Designing a minibinder for a Burkholderiales plasmid stabilisation system protein

Target sequence: MLRVTWADKALHDLQRLYLFQSVHNGAAAAENVAAGLLDFIEHLPTNPRVWRQLKQFHGEIRRGLWSRYEIRYEIDDMAGEIRVIRLFEQRENRQFL

Starting binder, 91 residues: MSEEEREEKEIQEMFARMFELADQIQNTKDPKEKRKLILQFVKEVFKIKKLLKKGKGKPTKEVRRLRKIKRFANVFVRSNPDVRKIYKKLQ

This is the structural model for those sequences.
């Protein structure tokens, strides 16, 4: 199975999404969001190509959906990796990587 | 304050502290300050592992929450070579 790695920006995204939930919906909601995203991403290698590809970007970048969140990740078979690129809440501006 | 309320608050603070330390490590450029933050982060990871060891075989809400914190910690360690190096050295 491909190993999961995280870009620095994806780690910052996770922290931002955690903080937003903590401030607006309390600690339990923030913990559930962080745990849910981590669980979803941990399971990406099981069926990594079930999610739709975003063909406007270079490489094999796919759009996973969990709850109100979009997970952008790259499959790199040569490196043996699934590289998590970005995490968004679905109402955010998602123009760029 | 009930025992359950105290434990819930303590785990909540550990969760927030882990995210705070991770953010500080990523935003700190001075090598000496970064190393200090990494040491704090790694010490917190070992504290979580010790608490999980004590709760082994007890499917409590506290154990489940501690496992969630550890999952984040594992991701952060794996994703940051400087953190991973110190973590392995102190293990």
């Amino acid at each position: 199975m491909l190993r999961v790695t995280w870009a620095d920006k994806a780690l910052h995204d996770l922290q931002r999404l955690y903080l937003f939930q903590s401030v607006h919906n309390g600690a339990a909601a923030a913990e559930n969001v962080a745990a849910g995203l981590l669980d979803f991403i941990e399971h990406l290698p099981t069926n990594p190509r079930v999610w739709r590809q975003l063909k406007q970007f270079h490489g094999e970048i796919r759009r996973g959906l969990w709850s109100r969140y979009e997970i952008r990740y790259e499959i790199d078979d040569m490196a043996g990796e699934i590289r998590v690129i970005r995490l968004f809440e679905q109402r955010e501006n998602r123009q760029f990587l | 304050m009930s025992e359950e309320e105290r434990e819930e608050k303590e785990i909540q603070e550990m969760f927030a502290r882990m995210f705070e330390l991770a953010d500080q490590i990523q935003n700190t450029k001075d090598p000496k300050e970064k190393r200090k933050l990494i040491l704090q982060f790694v010490k917190e990871v070992f504290k979580i592992k010790k608490l999980l060891k004590k709760g082994k075989g007890k499917p409590t809400k506290e154990v489940r929450r501690l496992r969630k914190i550890k999952r984040f910690a594992n991701v952060f360690v794996r994703s940051n070579p400087d953190v991973r190096k110190i973590y392995k050295k102190l293990q």

The site on the target combines a helical surface with a short stretch of strand, Val4 to Trp6. It offers nonpolar and aromatic side chains, including Trp6, Leu14, Tyr18, Ala34 and Leu38, among polar ones such as Gln15, Glu31, Asp39 and Glu42. The starting binder meets it with its first and third helices. All structures and binding outcomes here come from computation, not experiment. Each candidate is built from and compared with the reference, meaning the best design so far.

How does the binder fare with Phe19Leu/Gln26Met, both in its first helix?

Result: It is predicted to bind far worse. In the reference, binder Phe19 lies against target Leu14, Gln15, Tyr18 and Ala34, while binder Gln26 touches target His12 and hydrogen-bonds to Gln15. Leucine offers less surface than the ring, and methionine lacks glutamine's amide. Either loss could matter, but the candidate yields no reliable model of the complex to show which.

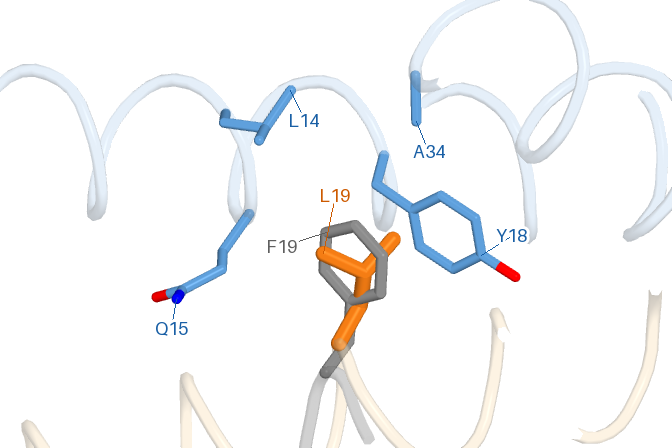
Phe19Leu near target Leu14, Gln15, Tyr18 and Ala34, with the old side chain gray, the new one orange and target residues blue. Dashes in these pictures mark polar contacts in a single prediction; the discussion ignores those that don't recur across predictions.

What comes of Gln12Ser/Ser79Glu, in the first and third helices?

Result: The calculation favors this candidate, which becomes the reference. Binder Ser79 only grazes target Trp6 and Leu11, whereas the longer glutamate lies along Thr5 and Trp6 and hydrogen-bonds to the Trp6 backbone. This hold on the strand plausibly explains the gain, especially as binder position 12 loosens its contact with target Ala27, and binder Phe15 loses target Ala34.

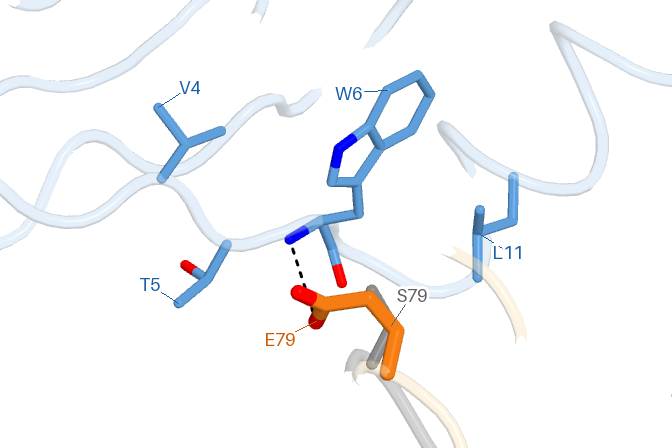
Ser79Glu with target Val4, Thr5, Trp6 and Leu11.

What is the effect of Phe15Val/Glu79Lys?

Result: Predicted binding is much worse. Binder Val15 still touches target Tyr18 and Glu31, though with a smaller side chain. Binder Lys79 keeps the backbone hydrogen bond and forms a salt bridge with target Asp8, but leaves Thr5. Binder Phe19 also loses target Leu14. The new charge pair apparently cannot offset the losses.

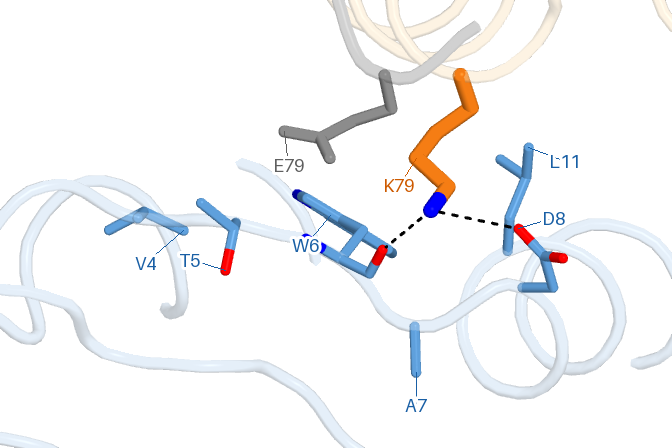
Glu79Lys beside target residues Val4 through Asp8, and Leu11.

How does Phe15Met/Glu79Asn compare with the reference?

Result: It is disfavored by the calculation. Binder Met15 keeps the contacts with target Tyr18 and Glu31, but substitutes a flexible chain for a flat ring. Binder Asn79 retains the contact and hydrogen bond with target Trp6 while losing Thr5. A poorer fit at either position may be responsible.

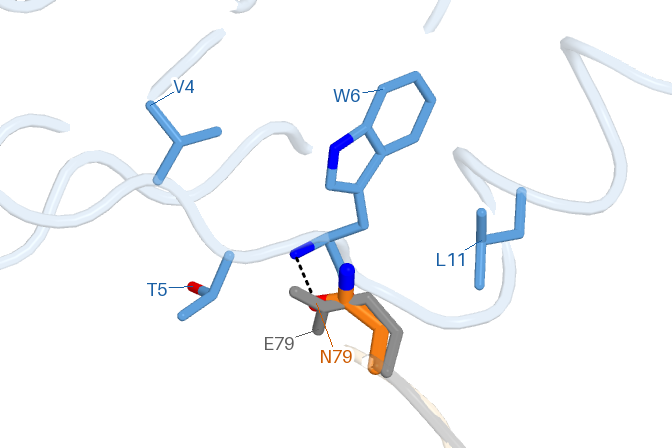
Glu79Asn with target Val4, Thr5, Trp6 and Leu11.

What happens with Arg71Lys/Glu79Asp, which preserves both charges on the third helix?

Result: This candidate is predicted to bind far worse. Binder Lys71 keeps arginine's salt bridge to target Asp39 and adds Glu42. Binder Asp79, one carbon shorter than glutamate, keeps the backbone hydrogen bond but no longer rests against target Thr5 and Trp6. Binder Arg78 also comes near the like-charged target Arg3. Reach and fit seem to matter beyond charge alone.

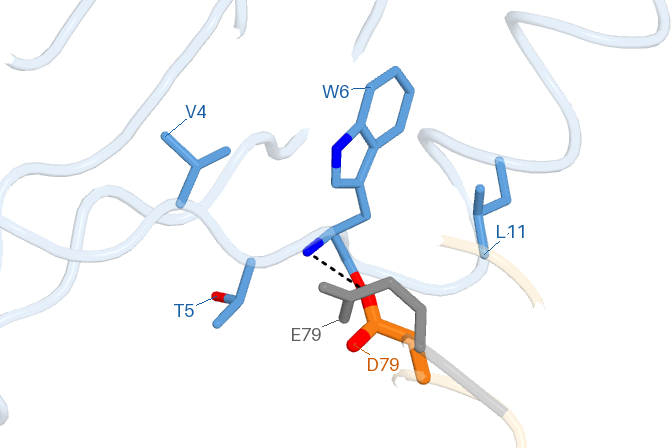
Glu79Asp with target Val4, Thr5, Trp6 and Leu11.

How do the isoleucines of Phe15Ile/Val75Ile perform?

Result: The calculation strongly disfavors them. Binder Ile15 keeps target Glu31 but loses Tyr18. On the third helix, Ile75 touches target Trp6 as valine does. Binder Glu79 leaves target Thr5, and binder Lys68 exchanges its hydrogen bond to target Asn32 for a salt bridge with Asp39. The altered shapes may shift how the helices sit.

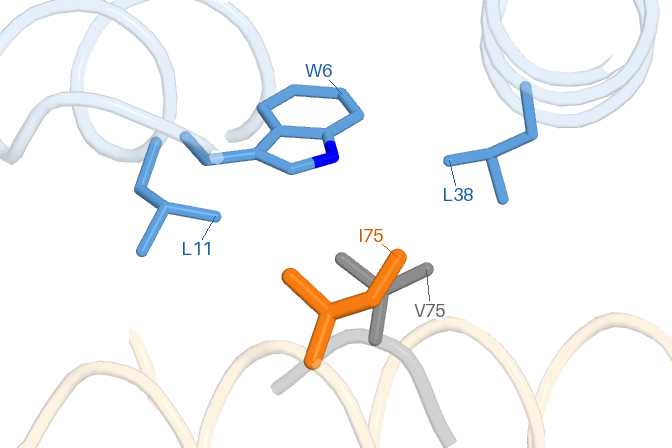
Val75Ile among target Trp6, Leu11 and Leu38.

What does Phe15Asp/Glu79Arg do?

Result: It is predicted to bind much worse. The binder adopts a different pose in which neither new residue holds a consistent contact with the target. Aspartate would put a negative charge where the ring meets target Tyr18 and the acidic Glu31, while arginine reverses the charge beside the target's strand. Either could unsettle the original arrangement.

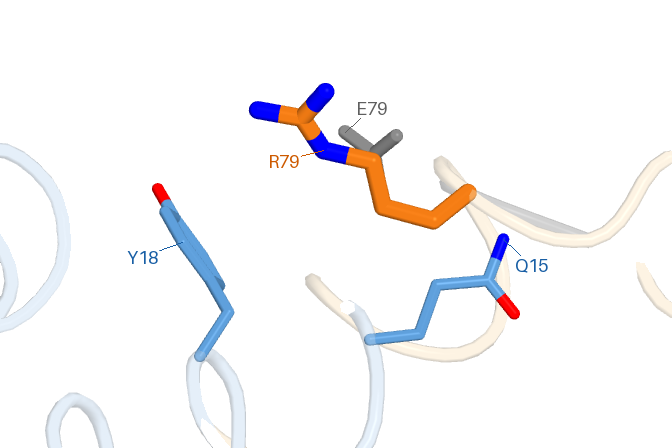
Glu79Arg, with the old binder superimposed on the new pose and target Gln15 and Tyr18 drawn.

Where does Phe15Ile/Phe72Leu stand against the reference?

Result: Its predicted binding is worse. Binder Ile15 again loses target Tyr18. On the third helix, Phe72 contacts target Leu14, whereas Leu72 meets Ala34 and Leu38 instead. Binder Phe19 also loses target Leu14 and Gln15. The rings may work as a cluster that smaller aliphatic side chains fill less well.

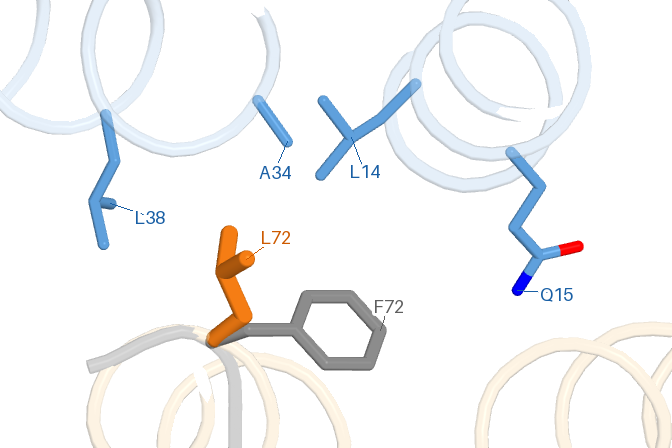
Phe72Leu among target Leu14, Gln15, Ala34 and Leu38.

What follows from Ala22Gly/Glu62Lys, in the first and third helices?

Result: This candidate is predicted to bind better and takes over as the reference. Binder position 22 only brushes target Gln15 before and after, and position 62 has no lasting target contact in either form. These contacts do not explain the gain. A more positive binder might suit the site's acidic residues, but that is conjecture.

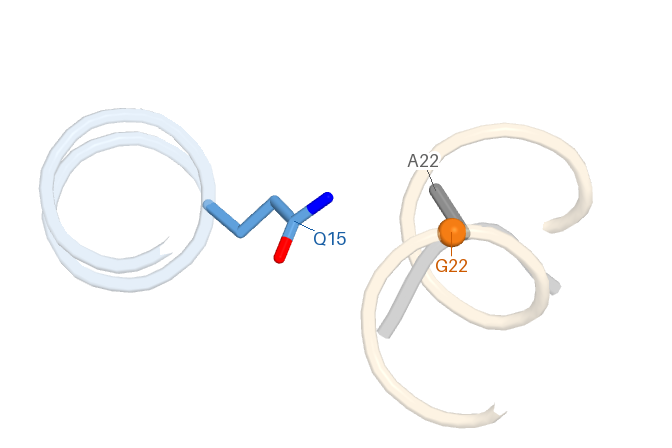
Ala22Gly near target Gln15.

How does the calculation judge Phe15Asn/Val75Leu?

Result: The pair is heavily disfavored. In the current reference, binder Phe15 contacts target Tyr18, Glu31 and Ala34; asparagine adds a hydrogen bond to Glu31 but loses Ala34. Binder Leu75 keeps target Trp6 and trades Leu38 for Leu11, while binder Glu79 leaves target Thr5. The polar gain seems a poor exchange for the original nonpolar fit.

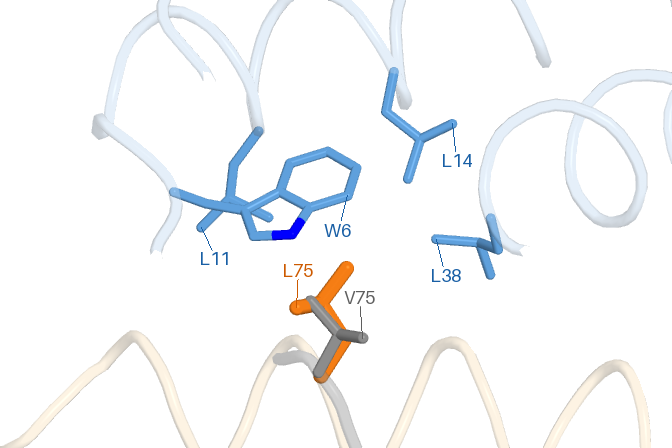
Val75Leu among target Trp6, Leu11, Leu14 and Leu38.

What about Lys68Phe/Arg78Lys, both on the third helix?

Result: Binding is predicted to be far worse. Binder Phe68 still touches target Ala35, but cannot make lysine's hydrogen bond to Asn32. Binder Lys78 preserves arginine's hydrogen bond to the target Val4 backbone. Removing a positive charge near the acidic surface and adding a bulky ring is a plausible cause, although the replacement at 78 may contribute.

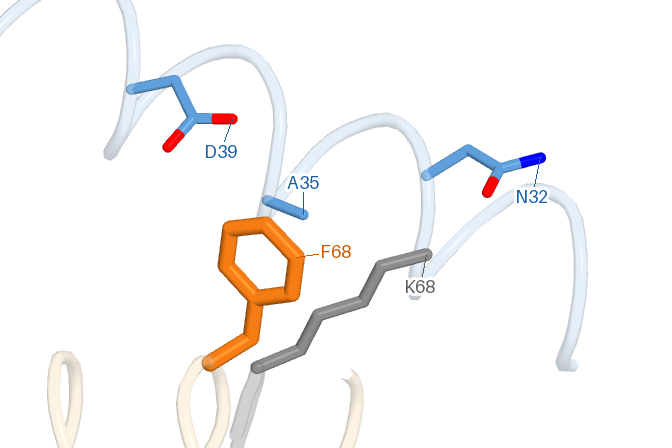
Lys68Phe beside target Asn32, Ala35 and Asp39.

How does Gln40Glu/Val75Ile, in the second and third helices, turn out?

Result: The calculation disfavors it. Binder position 40 stays out of regular contact with the target. Binder Val75 touches both target Trp6 and Leu38, but isoleucine keeps only Trp6, and binder Lys68 loses its hydrogen bond to target Asn32. The extra carbon may disturb a close fit.

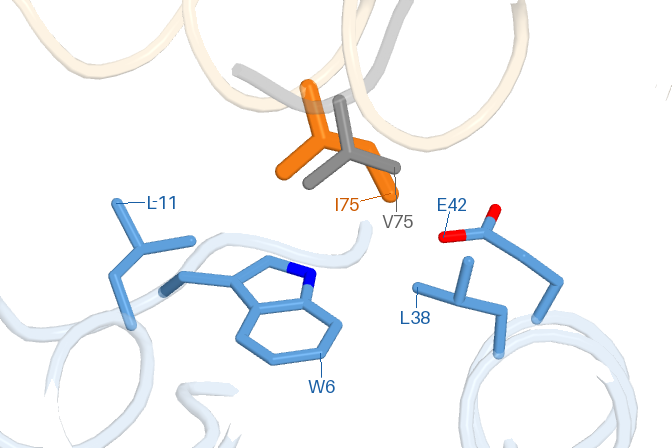
Val75Ile with target Trp6, Leu11, Leu38 and Glu42.

What is the outcome of Asn27Lys/Val75Ile?

Result: This candidate, too, is predicted to bind worse. Binder position 27 only skims target His12 with either residue. Once again binder Ile75 loses target Leu38, and the bond from binder Lys68 to target Asn32 disappears. The same pattern with a different peripheral partner points to isoleucine as the likely cause.

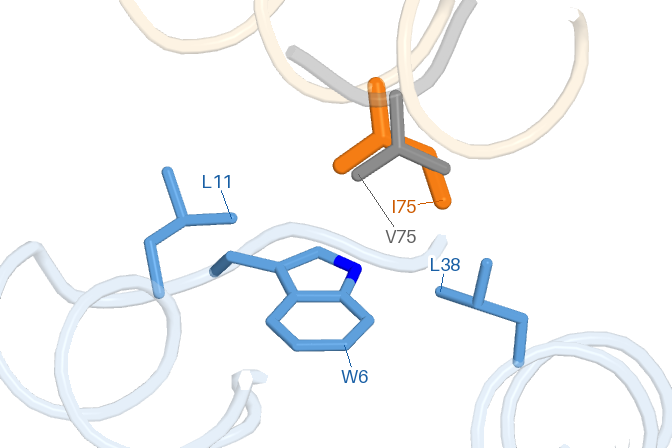
Val75Ile with target Trp6, Leu11 and Leu38.

What results from Phe15Lys/Phe76Gln?

Result: Predicted binding is far worse, and no dependable complex emerges. Lysine might be expected to pair with target Glu31, but it removes the ring covering Tyr18 and Ala34. Binder Phe76 has only marginal contact with target Gln15, though it could help support the binder's own fold. The two effects cannot be separated.

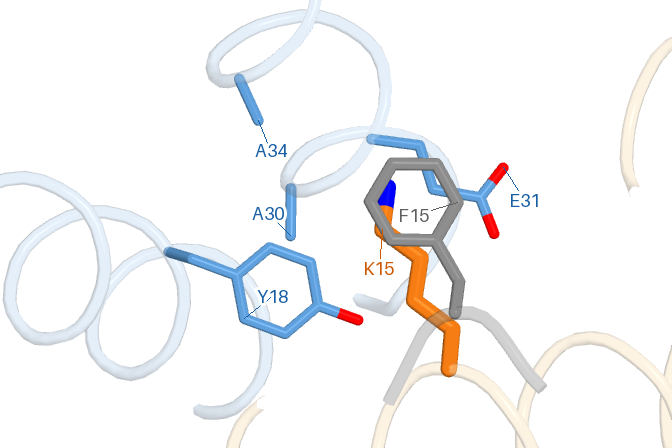
Phe15Lys near target Tyr18, Ala30, Glu31 and Ala34.

How does the binder respond to Phe15Met/Phe19Asn, a turn apart on the first helix?

Result: The candidate is strongly disfavored by the calculation. Binder Met15 keeps target Tyr18 but loses Glu31 and Ala34. Binder Asn19 keeps target Gln15 and Tyr18 but loses Leu14 and Ala34. The small polar amide is probably a poor cover for this nonpolar patch, particularly with the neighboring ring gone too.

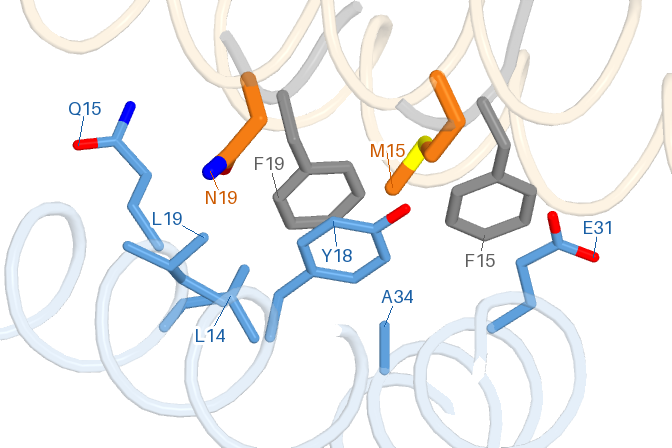
Phe19Asn and Phe15Met with target Leu14, Gln15, Tyr18, Leu19, Glu31 and Ala34.

What is the effect of Asp23Ser/Phe72Tyr, in the first and third helices?

Result: It is predicted to bind better and becomes the reference. Binder Tyr72 preserves the ring's contact with target Leu14 and adds a hydrogen bond to Gln15, as its hydroxyl allows. Binder position 23 stays marginal near target Gln15 but sheds a negative charge. The added bond is a likely contributor, though neither replacement is tested alone.

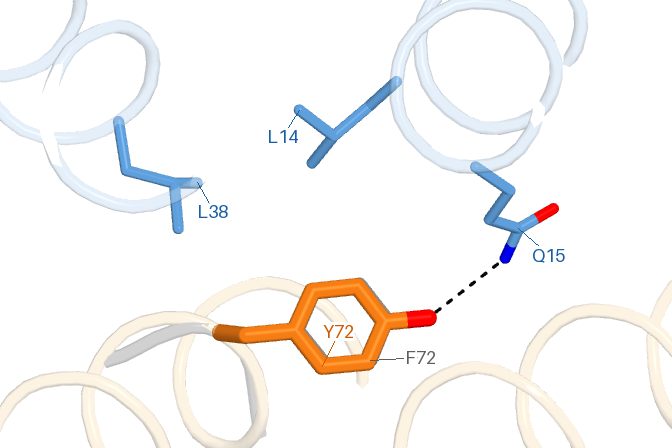
Phe72Tyr with target Leu14, Gln15 and Leu38.

This last candidate is the best overall. It carries Gln12Ser/Ala22Gly/Asp23Ser/Glu62Lys/Phe72Tyr/Ser79Glu, has a confidently modelled interface, and is predicted to bind far better than the start.

Final binder: MSEEEREEKEISEMFARMFELGSQIQNTKDPKEKRKLILQFVKEVFKIKKLLKKGKGKPTKKVRRLRKIKRYANVFVRENPDVRKIYKKLQ

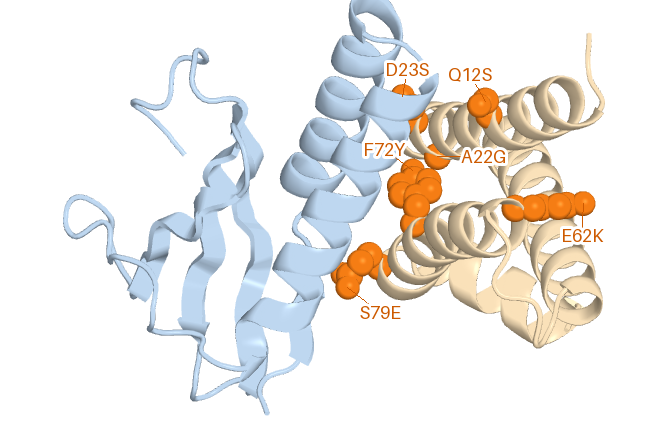
The whole final complex, with the target pale blue, the binder pale orange and side chains that differ from the start as orange spheres.

Because the replacements come in pairs, preferences at single positions remain inferences. The predictions favor an aromatic center, with binder Phe15 and Phe19 covering the target around Tyr18 and Ala34, and binder Tyr72 meeting target Leu14 while hydrogen-bonding to Gln15. Beside it they favor a compact valine at binder position 75, against target Trp6 and Leu38. At the strand they favor binder Glu79, which both lies along target Thr5 and Trp6 and bonds to the backbone.

The favored design surrounds this center with polar partners. Binder Arg65 and Arg71 pair with target Glu31, Asp39 and Glu42, while binder Ser12, Gln26, Lys68 and Arg78 hydrogen-bond to target Glu31, Gln15, Asn32 and the Val4 backbone, respectively. The predictions argue against nonaromatic residues at binder positions 15, 19 and 72, larger aliphatic ones at 75, shorter or positive ones at 79, and nonpolar ones at 26 or 68. They favor new polar contacts that leave the existing close fit intact.